The C-terminal domain-containing colicin D protein of Micromonospora endolithica posed a mixed chemical problem. Its site combined nonpolar helical side chains with strands and loops bearing polar groups, so a nanobody had to cover greasy surface while satisfying nearby hydrogen bonds. All structures and binding effects here were computed predictions, not measurements.

Target: MSEYGLRCHAPQGVAGFDAFEAALHAFVAAPGTLRVTGTYTRMPDEPVILNHNRTTRQVVIQKTATGEFVSGWTMSEAQLGYVVRDRRLGGGS

Starting nanobody: QVQLQESGGGLVQAGGSLRLSCAASGRLTRNNIMGWYRQAPGKERELVATILSDGRANYADSVRGRFTIARDNAKNTVYLQMNSLNPEDTAVYYCNALDFGTQDEGIYAYWGQGTQVTVSS

Predicted starting complex, target first:
Amino acid sequence: MSEYGLRCHAPQGVAGFDAFEAALHAFVAAPGTLRVTGTYTRMPDEPVILNHNRTTRQVVIQKTATGEFVSGWTMSEAQLGYVVRDRRLGGGS
Amino acid sequence: QVQLQESGGGLVQAGGSLRLSCAASGRLTRNNIMGWYRQAPGKERELVATILSDGRANYADSVRGRFTIARDNAKNTVYLQMNSLNPEDTAVYYCNALDFGTQDEGIYAYWGQGTQVTVSS
Repeated sequence: MSEYGLRCHAPQGVAGFDAFEAALHAFVAAPGTLRVTGTYTRMPDEPVILNHNRTTRQVVIQKTATGEFVSGWTMSEAQLGYVVRDRRLGGGS
Repeated sequence: QVQLQESGGGLVQAGGSLRLSCAASGRLTRNNIMGWYRQAPGKERELVATILSDGRANYADSVRGRFTIARDNAKNTVYLQMNSLNPEDTAVYYCNALDFGTQDEGIYAYWGQGTQVTVSS
């Protein structure tokens, strides 16, 4: 169980699941990771937490209500800008 | 496929120092978080330290001030300098890499096989 409420459902394999969950916990706990409540355009009616690092532009998205992992990747400069200014991710950055 | 290989573990007297290394082979992106975890017998694996690609580090409270994490991005290698070791630091130490994709590829986690650190009194 994640200290930050993050829940993960790995797609396949026990070994892949274990490593994936541990890495997400490490990222969310990292000192450079900021947490903001916002929106993700693929889920416009559900608030998400945008766990992000402004220097590297990495993001991990989780549902605010359940903590469930949604997605993550390295953002473009434009996407980071929308997150920082508007707490919004996606939509043609 | 990425593989992580730890080295530098061993037996050390209390108050002593060790330096662990972890080298990544394969294709990590430059946007990754590397870190160290440890697992003592009968306990769950716990975070020790993480380091971002830009060098920003985080430490567990139990090691803050005694351990230092550092990375060499050119070699995809992370180090853990462990000073003022005590018997409670005895554990298998695991290297971890969290690797982020750039085209909605997702996030991949990799673990090493571990290296034993034993601190005797």

Numbering ran sequentially along each chain, without an antibody scheme. Every swap was made in the binder, and the starting nanobody was the first working design.

## Design 1: Asn31Leu, Asp54Gln, Phe100Leu

Asn31 hydrogen-bonded to target Thr56 and Thr74, Asp54 grazed target Thr55, and Phe100 in CDR3 nestled among target Phe27, Gln58, Val60 and Trp73. The Asn31Leu, Asp54Gln, Phe100Leu variant was predicted to bind far less tightly. No reliable pose emerged, and no single swap could be blamed.

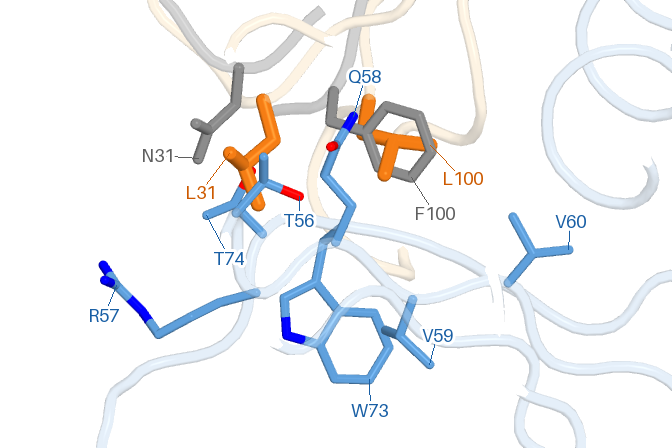
Phe100Leu and Asn31Leu on the earlier pose, with old side chains gray, new ones orange, and target residues including Thr56 and Trp73 blue. The close-ups each come from a single predicted structure, whose polar contacts are dashed; only those that persist from model to model count as bonds in the text.

## Design 2: Phe100Ile

Phe100Ile alone replaced that ring with a branched side chain. With it in place, predicted binding fell steeply. The pose was uncertain, but being nonpolar was apparently not enough.

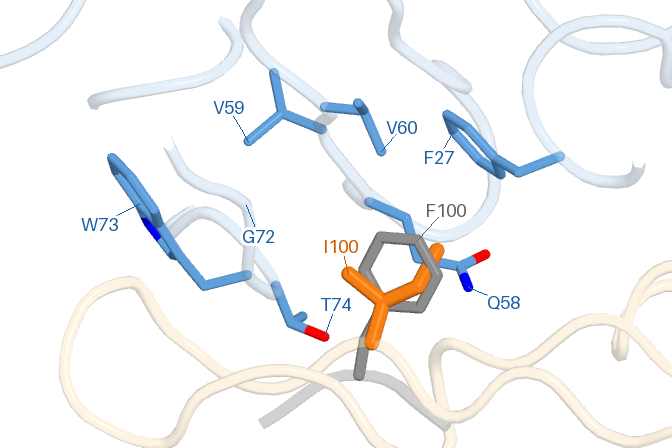
Phe100Ile on the earlier pose, near target Phe27, Val60 and Trp73.

## Design 3: Ile107Gln

Ile107Gln altered a CDR3 residue resting against target Phe20 and Gly72. Modelled binding was greatly diminished, with no dependable pose. An amide probably suited this nonpolar patch poorly.

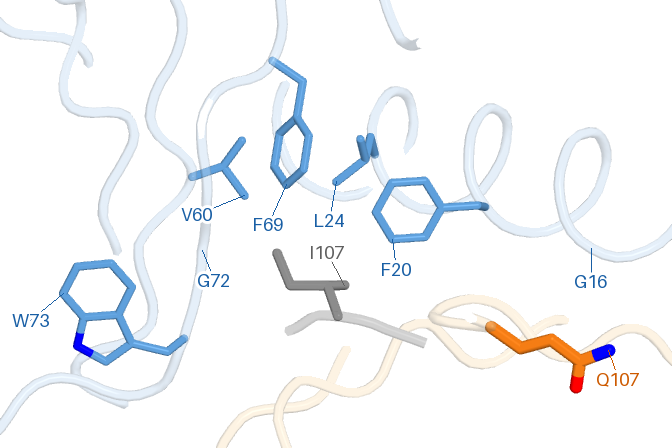
Ile107Gln on the earlier pose, near target Phe20 and Gly72.

## Design 4: Leu98Trp

Leu98 in CDR3 lay against the target's helical Ala23. According to the model, Leu98Trp likely weakened binding severely. Placement was unresolved, and the bulky indole may have lacked room.

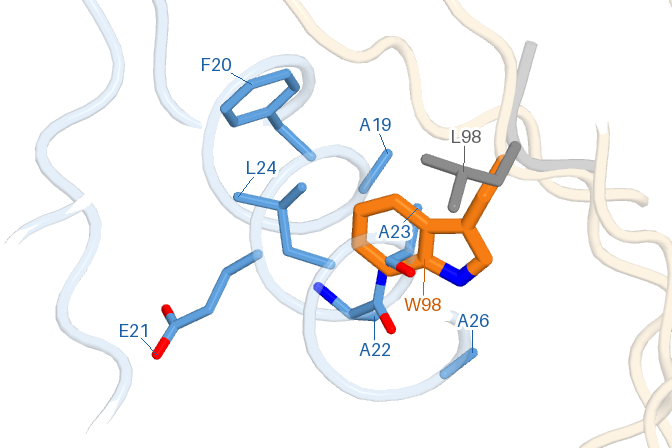
Leu98Trp on the earlier pose, near target Phe20 and Ala23.

## Design 5: Phe100Tyr

Phe100Tyr added a hydroxyl to the ring beside target Val60 and Trp73. The predicted verdict was detrimental, though milder than for isoleucine. No pose was trustworthy, but perhaps the ring helped while the hydroxyl fitted poorly.

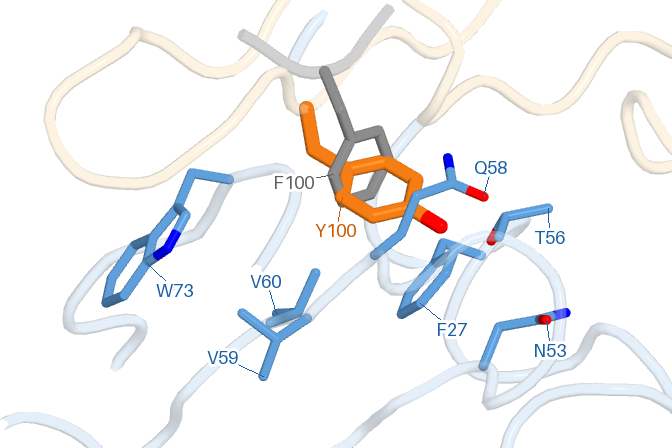
Phe100Tyr on the earlier pose, near target Phe27, Gln58 and Val60.

## Design 6: Phe100Met

Phe100Met offered the same pocket a flexible side chain. The target was expected to be held far more weakly, and the pose was doubtful. Flexibility seemed no substitute for a flat ring.

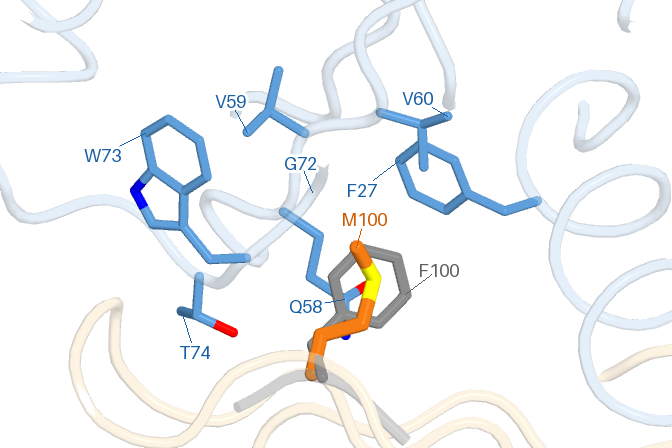
Phe100Met near target Phe27, Val60 and Trp73.

## Design 7: Gly106Leu

Gly106 in CDR3 brushed target Gly72. The Gly106Leu variant was predicted to bind much less tightly, without a settled pose. The loop may have needed glycine's smallness or backbone freedom.

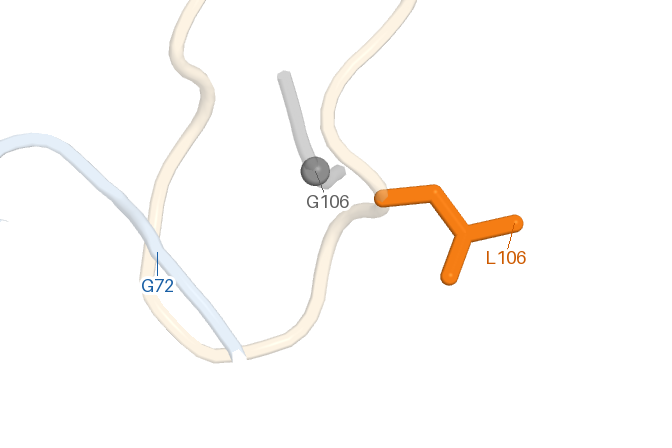
Gly106Leu beside target Gly72.

## Design 8: Arg30Ser

Arg30 in CDR1 had no lasting target contact. With Arg30Ser in place, computed binding fell. The pose became uncertain, and the contacts offered no explanation.

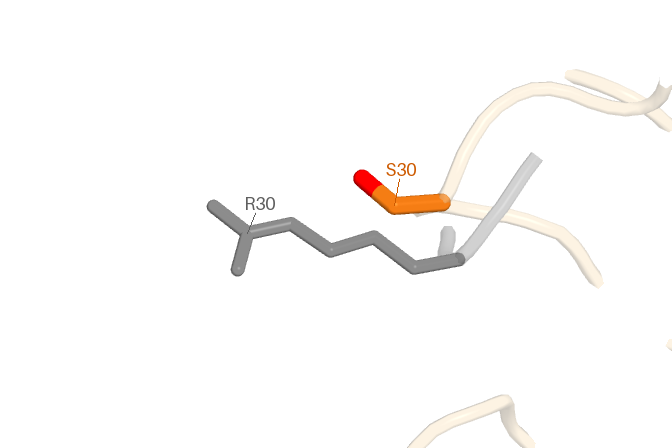
Arg30Ser, with no target residue close enough to draw.

## Design 9: Asn58Gly

Asn58Gly removed a CDR2 side chain that leaned on target Pro31. Predicted binding was enhanced, and this became the working design. Gly58 made no persistent contact, leaving the gain unexplained.

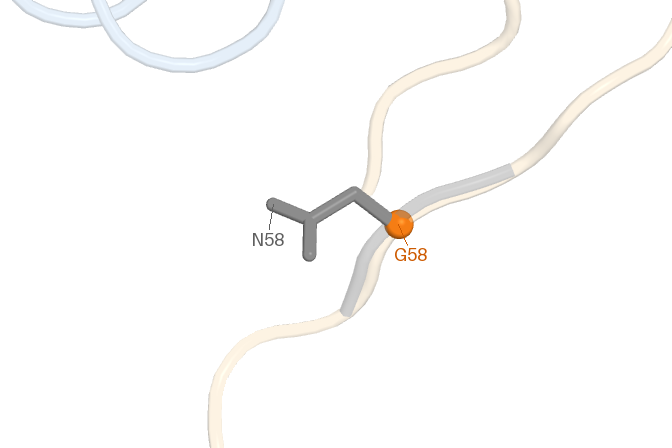
Asn58Gly, with the old binder laid onto the new pose and no target residue within drawing range.

## Design 10: Asn32Thr, Arg56Tyr, Phe100His

Asn32 skimmed target Gln58, and Arg56 target Pro31 and Gly32. Phe100 filled its pocket, its backbone bonded to target Thr74. The model suggested that Asn32Thr, Arg56Tyr and Phe100His together greatly diminished binding. No clear pose formed; the more polar ring was one suspect.

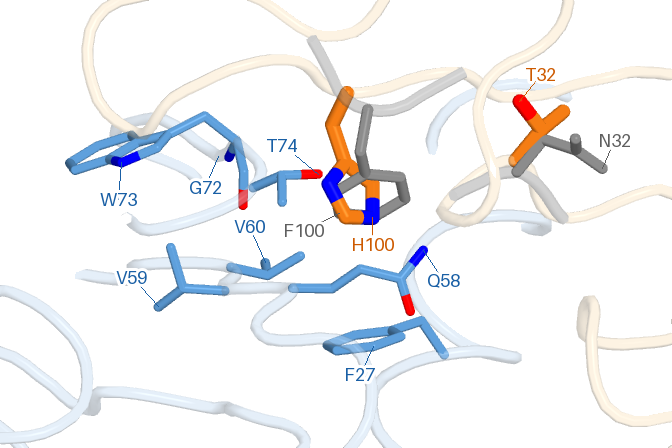
Phe100His and Asn32Thr on the earlier pose, near target Gln58 and Trp73.

## Design 11: Ala57Pro

Ala57 in CDR2 lacked a regular target partner. Ala57Pro was predicted to be beneficial and joined the working design. Proline also lacked a partner, but the binder's framework Leu47 now met target Ala22. Stiffening the backbone may have helped indirectly.

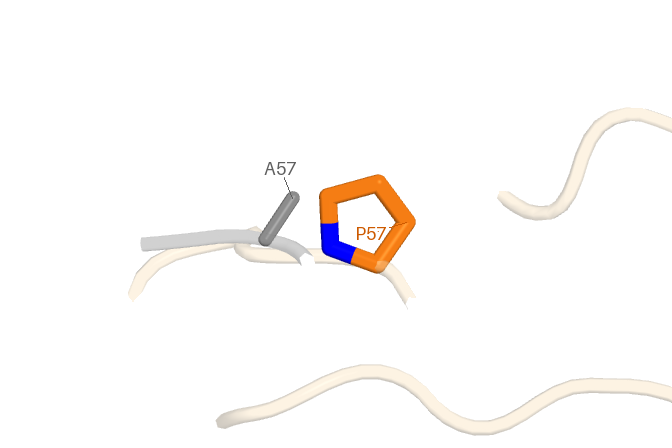
Ala57Pro, with no target residue near enough to show.

## Design 12: Arg30Asp

Arg30Asp reversed the charge of a residue still without firm target contact. The target was expected to be held about equally tightly, so the swap was not kept. Aspartate also stayed unengaged, suggesting that positive charge was dispensable here.

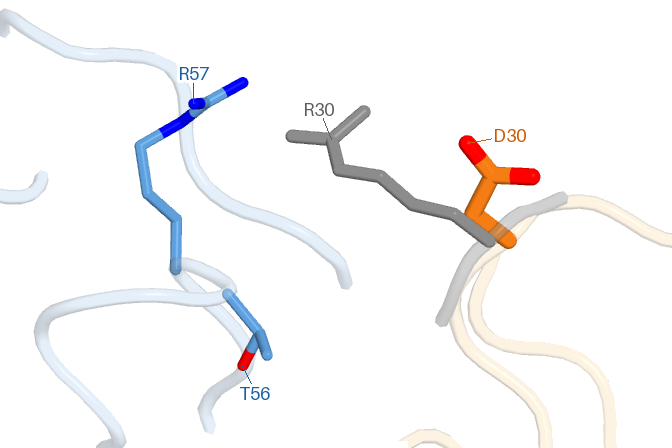
Arg30Asp near target Thr56 and Arg57.

## Design 13: Phe100His

Phe100 now touched target Gln58, Val60 and Trp73. The lone Phe100His variant was predicted to bind far less tightly and could not be placed reliably. A smaller, more polar aromatic ring seemed inadequate.

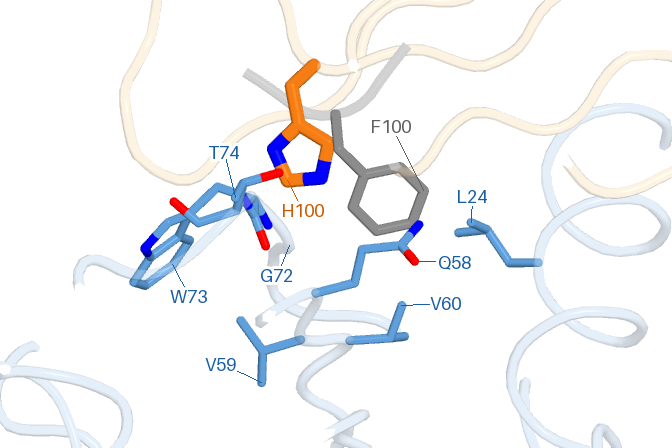
Phe100His on the earlier pose, near target Gln58, Val60 and Trp73.

## Design 14: Ile33Asn, Leu52Ser, Gly58Asn

Ile33 in CDR1 rested on target Ala23 and Leu52 in CDR2 on target Ala26, while Gly58 was unengaged. With Ile33Asn, Leu52Ser and Gly58Asn in place, predicted binding rose, giving a new working design.

The pose shifted. Binder Asn33 and Asn31 gained hydrogen bonds to target Gln58, Ser52 made no stable contact, and binder Asn58 returned to target Pro31. Framework Tyr37 moved from target Ala19 to Ala22, and Leu47 from target Ala22 to Ala26. The polar pairing plausibly helped, though no swap was isolated.

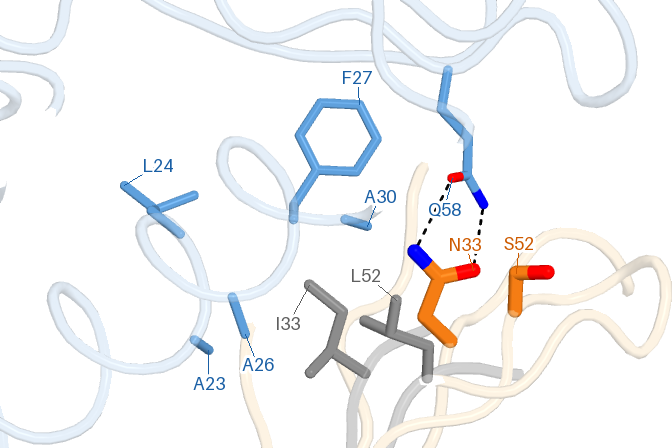
Ile33Asn and Leu52Ser near target Ala23, Ala26 and Gln58.

## Design 15: Asn96Val, Phe100Tyr, Gly101Tyr

Asn96 grazed target Ala23, Phe100 occupied its pocket, and Gly101 paired backbones with target Thr74. Modelled binding was sharply diminished by Asn96Val, Phe100Tyr and Gly101Tyr. No credible pose remained. Tyr100 had been unfavorable alone, but its share here was unknown.

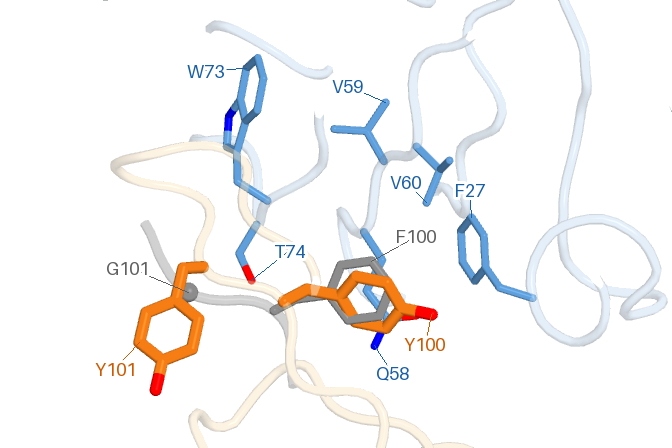
Phe100Tyr and Gly101Tyr on the earlier pose, near target Trp73 and Thr74.

## Design 16: Asn32Ser

Asn32 in CDR1 lightly touched target Gln58. By the model's account, Asn32Ser likely had little effect, and it was not retained. Serine kept that light touch. New hydrogen bonds, from binder Asn31 to target Gln58 and binder Gln103 to target Gly92, brought no evident benefit.

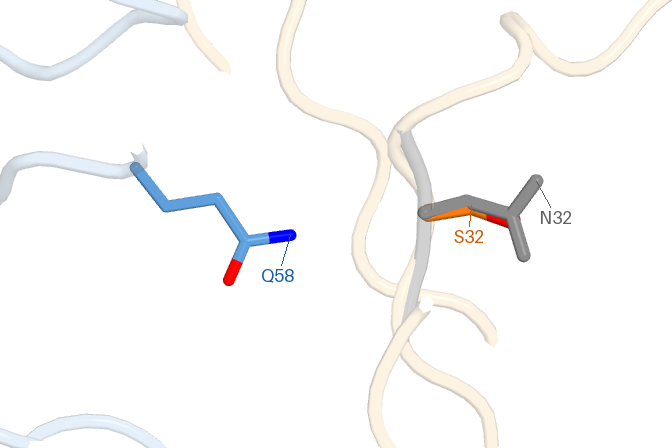
Asn32Ser beside target Gln58.

## Design 17: Thr29Ser, Asn33Ile, Pro57Ala

Asn33 hydrogen-bonded to target Gln58, whereas Thr29 and Pro57 had no consistent partners. For Thr29Ser, Asn33Ile and Pro57Ala, the computed verdict was detrimental. Ile33 pressed against target Phe27 and Gln58 without that bond, and binder Asp54 lost its packing against target Thr55. Losing the bond, proline's rigidity or both may have mattered.

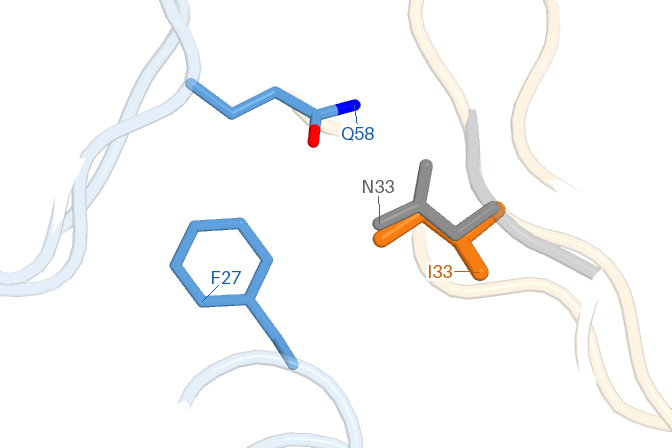
Asn33Ile near target Phe27 and Gln58.

## Design 18: Asn58Gly, Gly101Arg, Ile107Ala

Binder Asn58 touched target Pro31, Gly101 bonded to target Thr74, and Ile107 covered target Phe20 and Phe69 while bonding to target Gly72. With Asn58Gly, Gly101Arg and Ile107Ala, the target was expected to be held about as tightly, and the working design stood.

Both backbone bonds survived, but Gly58 only brushed target Pro31 and Ala107 lost isoleucine's packing. New contacts, binder Leu98 with target Phe20 and Phe100 with target Thr74, may have compensated.

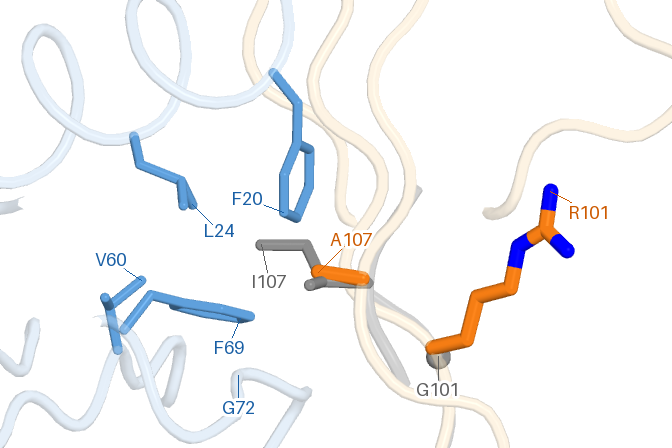
Ile107Ala and Gly101Arg, with target Phe20, Phe69 and Gly72.

## Design 19: Ala109Gly

Ala109 in CDR3 sat against target Phe20. The Ala109Gly variant was predicted to bind about as tightly and was not adopted. Glycine scarcely reached that ring, but binder Leu98 now met it, perhaps offsetting the missing methyl.

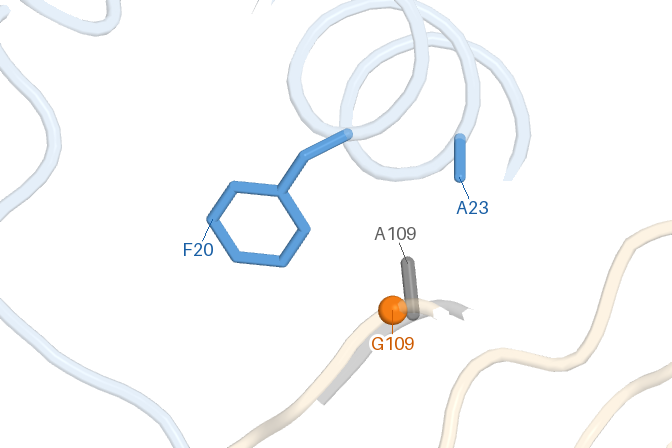
Ala109Gly near target Phe20 and Ala23.

## What the predictions favored

Design 14 was the best overall, with a confidently modelled interface and far better predicted binding than the start. Its net swaps were Ile33Asn, Leu52Ser and Ala57Pro.

Final nanobody: QVQLQESGGGLVQAGGSLRLSCAASGRLTRNNNMGWYRQAPGKERELVATISSDGRPNYADSVRGRFTIARDNAKNTVYLQMNSLNPEDTAVYYCNALDFGTQDEGIYAYWGQGTQVTVSS

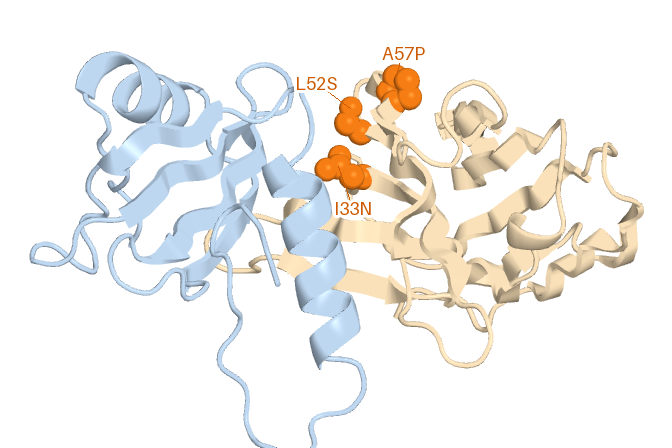
The final complex, with the target pale blue, the binder pale orange and side chains differing from the start as orange spheres.

Above all, the predictions favored phenylalanine at binder position 100, among target Phe27, Gln58, Val60 and Trp73. Isoleucine, methionine, histidine and tyrosine each fell short alone. Nonpolar Leu98 and Ile107 extended the contact over the target helix, while the backbones at binder positions 101 and 107 paired with target Thr74 and Gly72, even when their side chains changed.

Around this core, the favored design offered hydrogen-bonding Asn31 and Asn33 to target Gln58, carried proline at 57, and laid framework Tyr37, Leu47 and Trp111 over the target's helical alanines. Binder positions 32 and 109 tolerated smaller residues. The predictions argued against replacing Phe100, adding tryptophan's bulk at 98 or leucine's at 106, and putting polar glutamine at 107.